# Fitting a minibinder to a MarR-type protein

How does a small helical protein hold on to a surface that is both oily and charged? Nonpolar patches need closely fitting side chains, while charges need partners or continued access to water. Our target, a bacterial HTH MarR-type domain-containing protein, poses both problems at once. All structures and binding effects here are model predictions, and experiments might show something different.

Target: MGWGAVLRGHLDTQLRNIGLTTPQYSVLAGLEFSAGLSSAELARRAFVTPQTMQSIIATLERDGLIRRTAHPVHGRVLTTELTPDGRSALRAAHEIVAEAETLTRNAVAPNDPEIIYAALLRIAEAMR

Starting binder: MNYIKLAEEAFKQGEWPEDLLVLLHILEVIGDDSLSDEEKEEKLRNALEVAKELYEEWRIENA

Co-folded model of the target and the binder:
């Protein structure tokens, strides 16, 4: 069993425990960093189709985690932003991801995780 | 099949992000036997470009 599959399962489970899917986390994190990202850019970063991303965005908006705003005074009508509930969910999700990163670093210390990741990719290729 | 070499080059240049989701996607693409070699290369190139973009955005935000 691949190391990545164990880590993926852990992340998926922990995020679902707080009501998020992994692609939803990717959207919220992307918007925290840049509200100007288009739906196509979000889809590419989340590794889903543009059609799937439109569904994800609609769900996040319906659930009150994001809001598309038209602000007549400011004229920036195309931005999407996190709501307070969205920021709260994202903060909890960041802790889950940070814990997974910490576990990975501790398991490979004192080695640099980037070197370990490259070795895992080579091992996975050899096992095909 | 050059997708492993692309990933190794990103790791060597320190462009590989700390974003576990990108790493997991790369591992899943490499291990997906239903994908042709051409499909794997395309998906890996996209994942590496995403990694570079995320790193550059992080660097700008934290400058």
């Amino acid at each position: 069993m691949g190391w990545g599959a164990v880590l993926r399962g852990h992340l998926d489970t922990q995020l679902r425990n707080i009501g998020l899917t992994t692609p939803q986390y990717s959207v919220l994190a992307g918007l925290e960093f840049s509200a100007g990202l288009s739906s196509a850019e979000l889809a590419r970063r989340a590794f889903v189709t543009p059609q799937t991303m439109q569904s994800i965005i609609a769900t996040l908006e319906r659930d009150g985690l994001i809001r598309r705003t038209a602000h007549p005074v400011h004229g920036r009508v195309l931005t999407t932003e996190l709501t307070p509930d969205g920021r709260s969910a994202l903060r909890a999700a960041h802790e889950i991801v940070a814990e997974a990163e910490t576990l990975t670093r501790n398991a490979v210390a004192p080695n640099d995780p980037e070197i370990i990741y490259a070795a895992l990719l080579r091992i996975a290729e050899a096992m095909r | 099949m050059n997708y492993i070499k692309l990933a190794e080059e990103a790791f060597k240049q320190g462009e590989w992000p700390e974003d576990l989701l990108v790493l997991l996607h790369i591992l899943e693409v490499i291990g997906d036997d239903s994908l042709s070699d051409e499909e794997k290369e395309e998906k890996l190139r996209n994942a590496l470009e995403v990694a570079k973009e995320l790193y550059e955005e992080w660097r700008i935000e934290n400058a």

Each step changes the binder and is compared with the baseline, the best design so far.

## The aromatic patches and their charged borders

Step 1 combines F11S and E57F. The binder's Phe11 lies against target Tyr117, Ala118 and Leu121, while its Glu57 touches target Phe33 and forms a salt bridge with Arg45. Do these changes hurt or help binding?

Prediction: They hurt, and the baseline stays. The variant cannot be placed reliably on the target. Losing either the ring or the charge could be responsible.

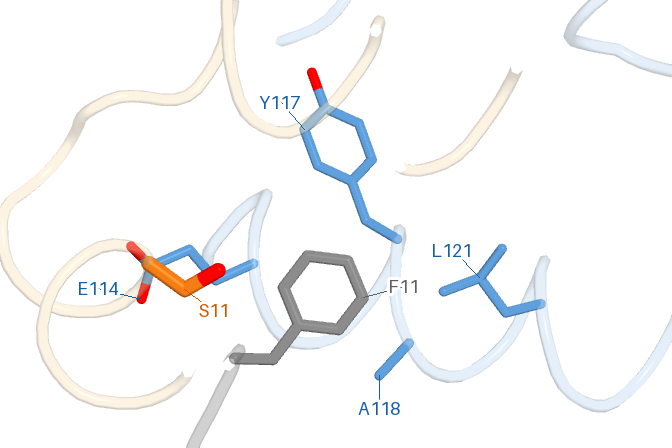
F11S is overlaid on the earlier design's pose, with the old side chain gray, the new one orange, and target Glu114, Tyr117, Ala118 and Leu121 blue. Here and below, any dashes link polar atoms that lie close in one sampled model; the text counts only contacts that most of the models share.

Step 2 is D19R, in the binder's second helix, where Asp19 only grazes target Glu101. Does reversing this charge do anything to binding?

Prediction: Yes, it strengthens it, and Arg19 joins the baseline. The arginine bridges to target Glu101 and Glu114 and rests on Tyr117. Pairing with these acids probably outweighs repulsion from nearby target Arg105, though the whole binder also shifts.

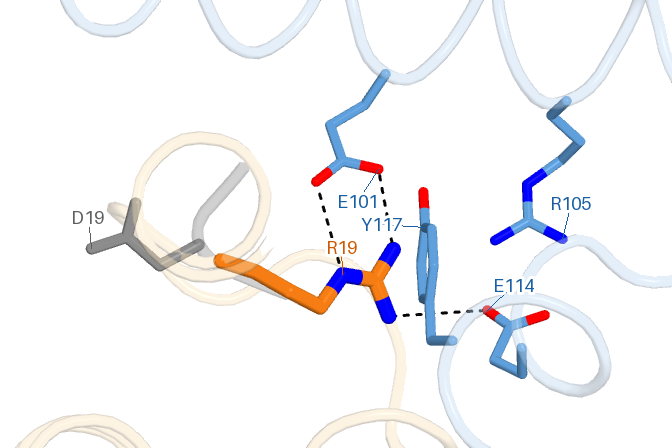
D19R appears with target Glu101, Arg105, Glu114 and Tyr117.

Step 3 brings E41D, A47G and E57V to the third helix. Binder Glu41 pairs with target Arg128, Ala47 touches target Phe47, and Glu57 meets target Phe33 and Arg45. Is affinity better than the baseline's?

Prediction: No, far poorer, and no dependable pose emerges. A shorter acid, a helix-loosening glycine and a lost charge are all plausible causes that this step cannot separate.

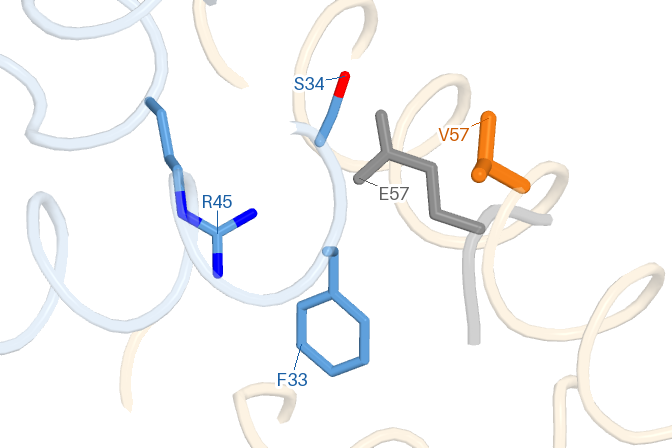
E57V is shown beside target Phe33, Ser34 and Arg45.

Step 4 pairs E18Y with R45D. The binder's loop residue Glu18 touches target Tyr25, and its own Arg45, in the third helix, sits near the similarly charged target Arg128. Is binding tighter or looser?

Prediction: Looser, so neither change stays. Yet Tyr18 hydrogen-bonds to the target backbone at Ser26, Ala29 and Gly30, and Asp45 pairs with target Arg128. Packing lost elsewhere, at target His94, Glu101 and Leu121, may outweigh these attractive local gains.

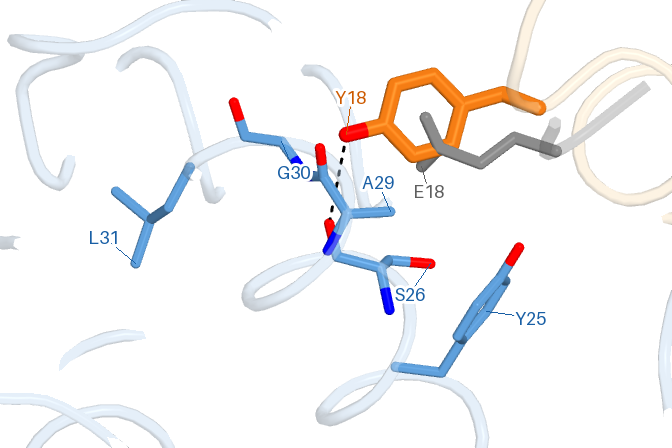
E18Y is drawn with target Tyr25, Ser26, Ala29 and Gly30.

## The surface around target Trp3

Step 5 makes R19P and L27F in the second helix. Arg19 bridges target Glu101 and Glu114, while Leu27 contacts target Trp3 and Leu120. Is this variant a stronger binder?

Prediction: No, it is weaker, and its placement is uncertain. Proline is a reasonable suspect, since it removes the charge and constrains the backbone, but neither change is tested alone.

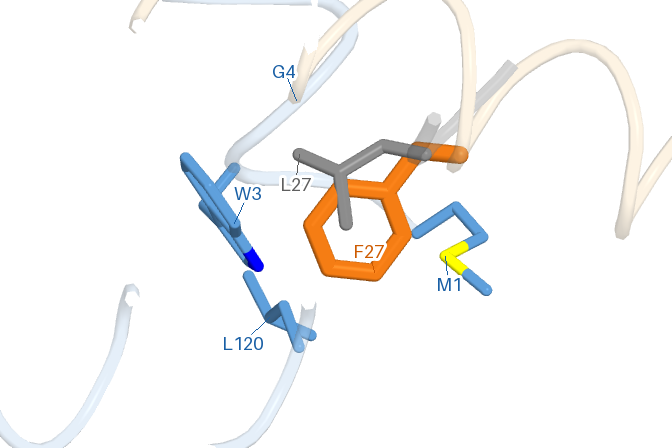
L27F appears with target Trp3, Gly4 and Leu120.

Step 6 combines K5E and L23F. Lys5, in the first helix, has no lasting target contact, while Leu23, in the second, touches target Tyr117 and Leu120. Does the pair hurt or help?

Prediction: It helps, and both changes enter the baseline. Phe23 keeps those partners and adds target Trp3 and Leu121. Broader nonpolar contact may explain the gain, although Glu5, still without a steady partner, could contribute through overall charge.

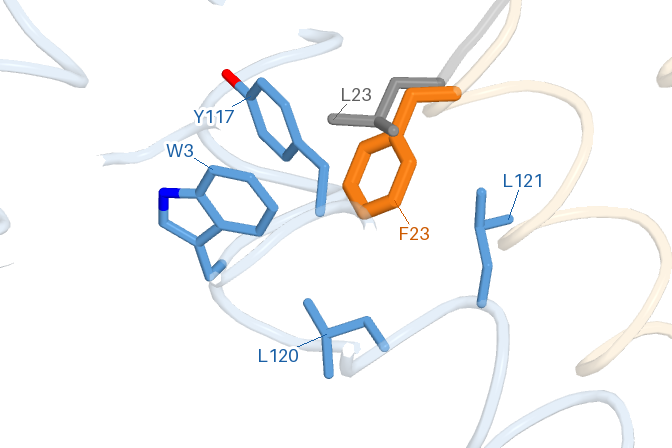
L23F is shown among target Trp3, Tyr117, Leu120 and Leu121.

## Target Phe47 and the binder's central helix

Step 7 is N46F. In the third helix, Asn46 lies against target Arg44 and hydrogen-bonds to it. Does a ring here affect binding at all?

Prediction: Yes, it weakens it greatly. Phe46 touches target Arg44 and Phe47 but cannot supply the hydrogen bond, and binder Glu18 loses its own to target Ser26. These polar links seem worth more than the added packing.

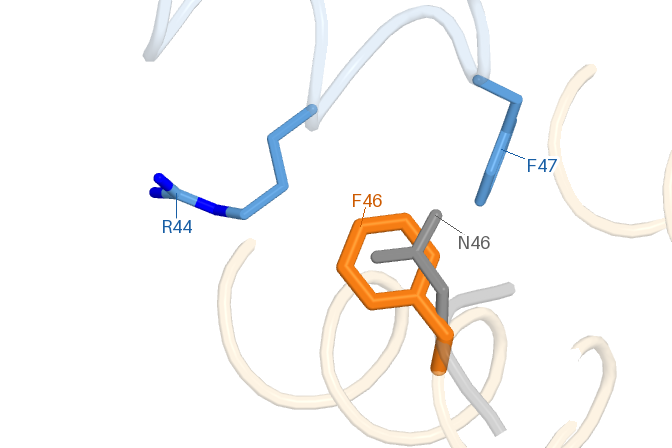
N46F is drawn beside target Arg44 and Phe47.

Step 8 is V22L, enlarging a second-helix residue that rests on target Phe47. Does this give better affinity than the baseline has?

Prediction: No, much poorer. Leu22 still meets target Phe47, but binder Glu18 leaves target Tyr25 and Ser26 for Ala29. Even one extra carbon may be enough to unseat the neighbouring loop.

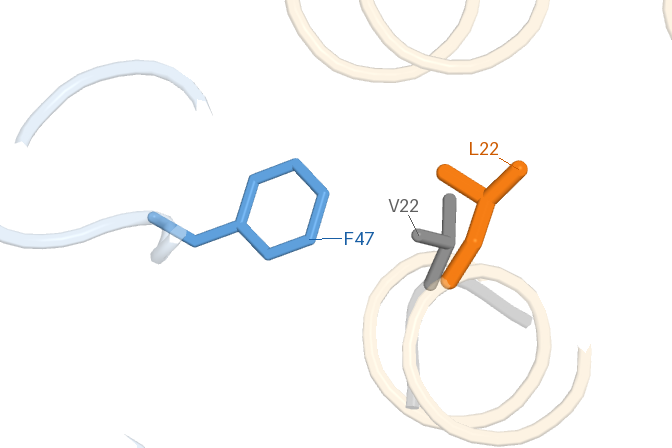
V22L appears next to target Phe47.

Step 9 joins F23V with V50A. Phe23 touches target Trp3, Tyr117, Leu120 and Leu121, and Val50, in the third helix, touches target Arg44, Arg45 and Phe47. Tighter or looser?

Prediction: Far looser, with no trustworthy bound arrangement. Shrinking both side chains probably leaves gaps at separate patches, though each one's share is unknown.

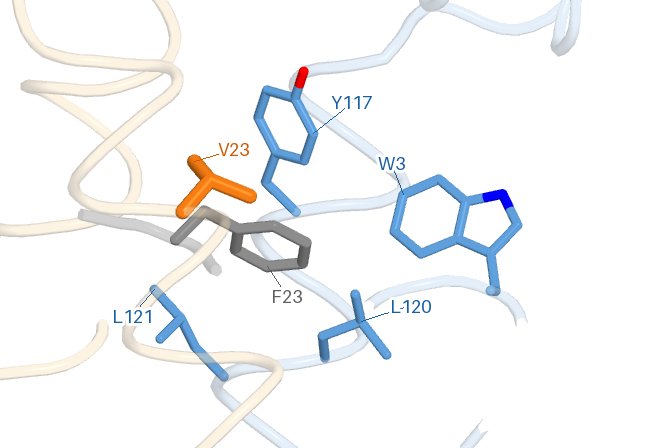
F23V is shown with target Trp3, Tyr117, Leu120 and Leu121.

Step 10 makes R19I and E28Y along the second helix. Arg19 pairs with target Glu101 and Glu114, and Glu28 with target Arg8. Do we get a stronger binder?

Prediction: No, a much weaker one, whose contacts cannot be assigned with confidence. Neither replacement can form a salt bridge, so lost charge pairing is the likely cause.

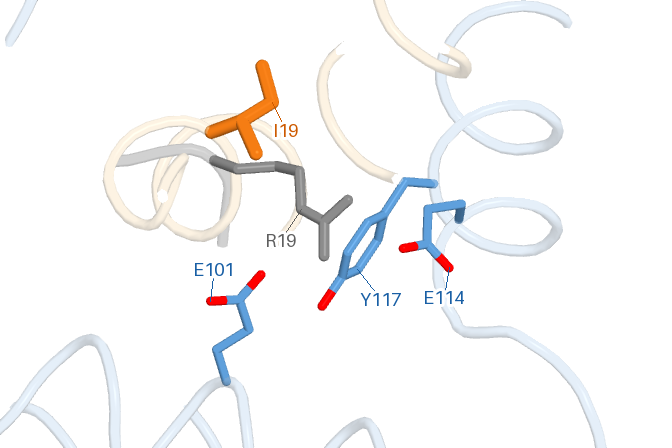
R19I is drawn with target Glu101, Glu114 and Tyr117.

## The rim and the nonpolar centre

Step 11 is L54F, at a third-helix position that only brushes target Arg45. Does it hurt or help binding?

Prediction: It hurts, leaving the step 6 design as the baseline. Phe54 hardly reaches the arginine either, so local contacts do not explain the result. Farther away, binder Phe11 gains packing, while binder Glu18 loses its hydrogen bond to target Ser26.

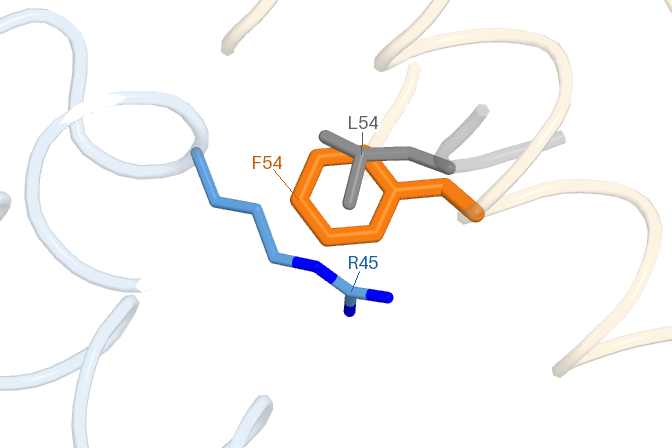
L54F appears beside target Arg45.

Step 12 combines F23I and E61R. Phe23 spans target Trp3, Tyr117, Leu120 and Leu121, and Glu61, near the end of the third helix, touches target Phe33. Does binding respond?

Prediction: Yes, it strengthens, and both changes are carried forward. Ile23 retains only target Tyr117, and Arg61 stays on target Phe33. Elsewhere, binder Tyr3 gains a hydrogen bond to target Arg128, and Phe11 adds target Glu114 and Tyr117. The benefit may come from a better-seated first helix, but neither change can claim it alone.

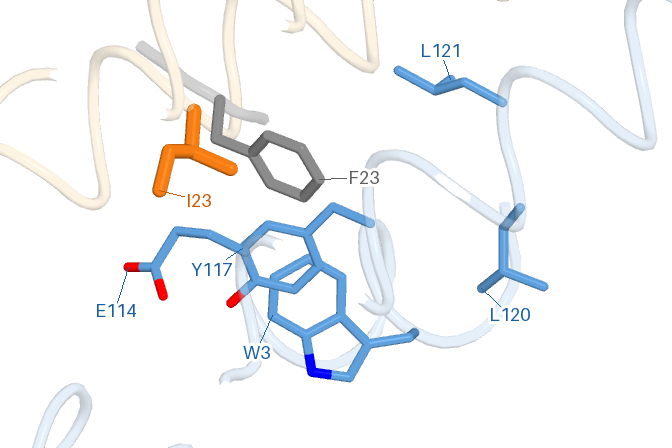
F23I is shown among target Trp3, Glu114, Tyr117, Leu120 and Leu121.

Step 13 pairs Y3L with I30L. Binder Tyr3 hydrogen-bonds to target Glu125 and Arg128, while Ile30, in the second helix, lies on target Leu121. Does affinity improve on the baseline?

Prediction: No, it falls sharply. Leu3 finds no stable partner, and Leu30 contacts target Met127 instead. Losing the tyrosine's hydrogen bonds is a plausible cause, and the altered packing may add to it.

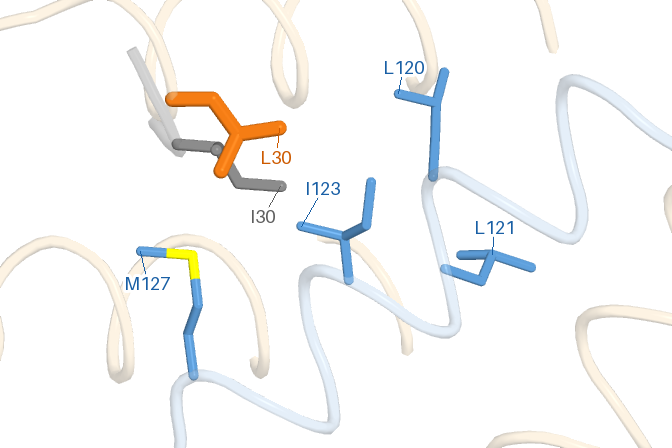
I30L is drawn with target Leu120, Leu121, Ile123 and Met127.

Step 14 makes L24F, E28W and E57D. In the second helix, Leu24 fits against target Gly4, Leu7 and Arg8. Binder Glu28 and Glu57 pair with target Arg8 and Arg45, respectively. Is the grip tighter or looser?

Prediction: Much looser, and the binder has no convincing placement. The large rings may crowd the target helix, while one salt bridge becomes impossible and the shorter aspartate may strain the other.

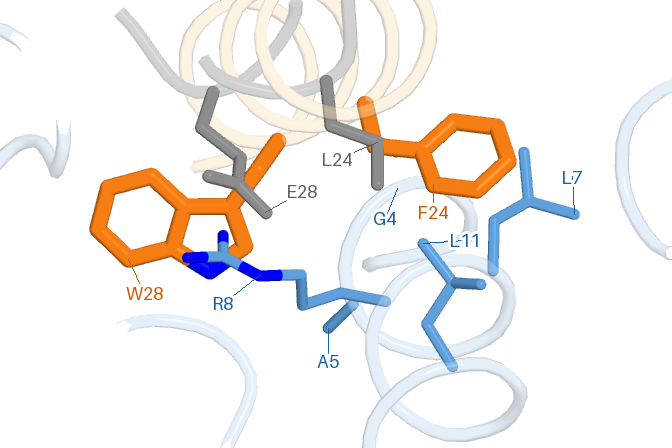
L24F and E28W appear with target Gly4, Ala5, Leu7, Arg8 and Leu11.

Step 15 combines I23F, L27F and R61H. Ile23 touches target Tyr117, Leu27 touches target Trp3 and Leu121, and Arg61 touches target Phe33. Is this variant a stronger binder?

Prediction: Yes, stronger, and it becomes the baseline. Phe27 adds target Tyr117, while Phe23 and His61 keep their predecessors' partners. An aromatic cluster may be responsible, though no change is isolated. Phe27 also appears in step 5, so the loss there probably reflects the proline or the different surroundings.

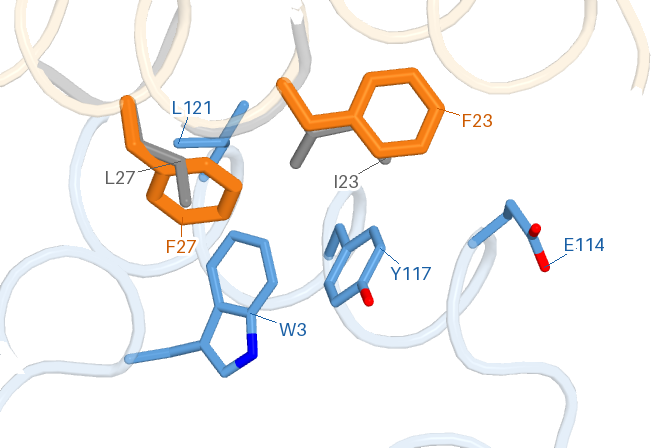
L27F and I23F are shown with target Trp3, Glu114, Tyr117 and Leu121.

## The binder loop beside target Tyr25

Step 16 is E18I. In this baseline, Glu18 rests against target Tyr25 and Ala29. Does a nonpolar replacement hurt or help?

Prediction: It hurts badly. Ile18 keeps target Ala29 but loses Tyr25. Glutamate's flexible, polar side chain may suit this loop better, a reading that also fits the tyrosine variant in step 4.

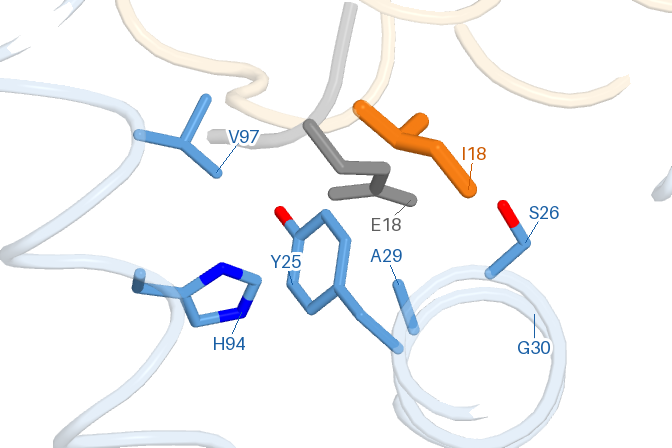
E18I is drawn with target Tyr25, Ser26, Ala29 and His94.

## What this target asks of a binder

The best design comes from step 15 and is predicted to bind far better than the start. It carries K5E, D19R, L23F, L27F and E61H.

Final binder: MNYIELAEEAFKQGEWPERLLVFLHIFEVIGDDSLSDEEKEEKLRNALEVAKELYEEWRIHNA

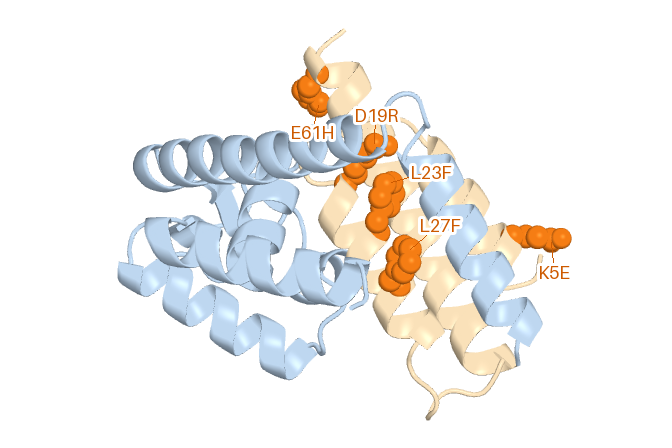
The final complex shows the target in pale blue and the binder in pale orange, with side chains that differ from the start as orange spheres.

The predictions favor a nonpolar centre, with binder Phe11, Phe23 and Phe27 covering the patch formed by target Trp3, Tyr117 and Leu121. Position 23 also accommodates isoleucine. Elsewhere they favor keeping moderately sized aliphatic groups: Val22 and Val50 on target Phe47, and Leu24 beside target Gly4.

Around that centre, they favor matched polar partners. The clearest case is Arg19 between target Glu101 and Glu114. Single changes also support keeping Asn46 against target Arg44 and Glu18 beside target Tyr25. Combined changes give less direct support to Tyr3 for hydrogen bonding, and to Glu28 and Glu57 opposite the target's arginines.

The predictions argue against leucine at binder position 22, phenylalanine at 46 or 54, and trading paired polar groups for oily ones. They favor the fit of the whole interface over extra contact at any one residue.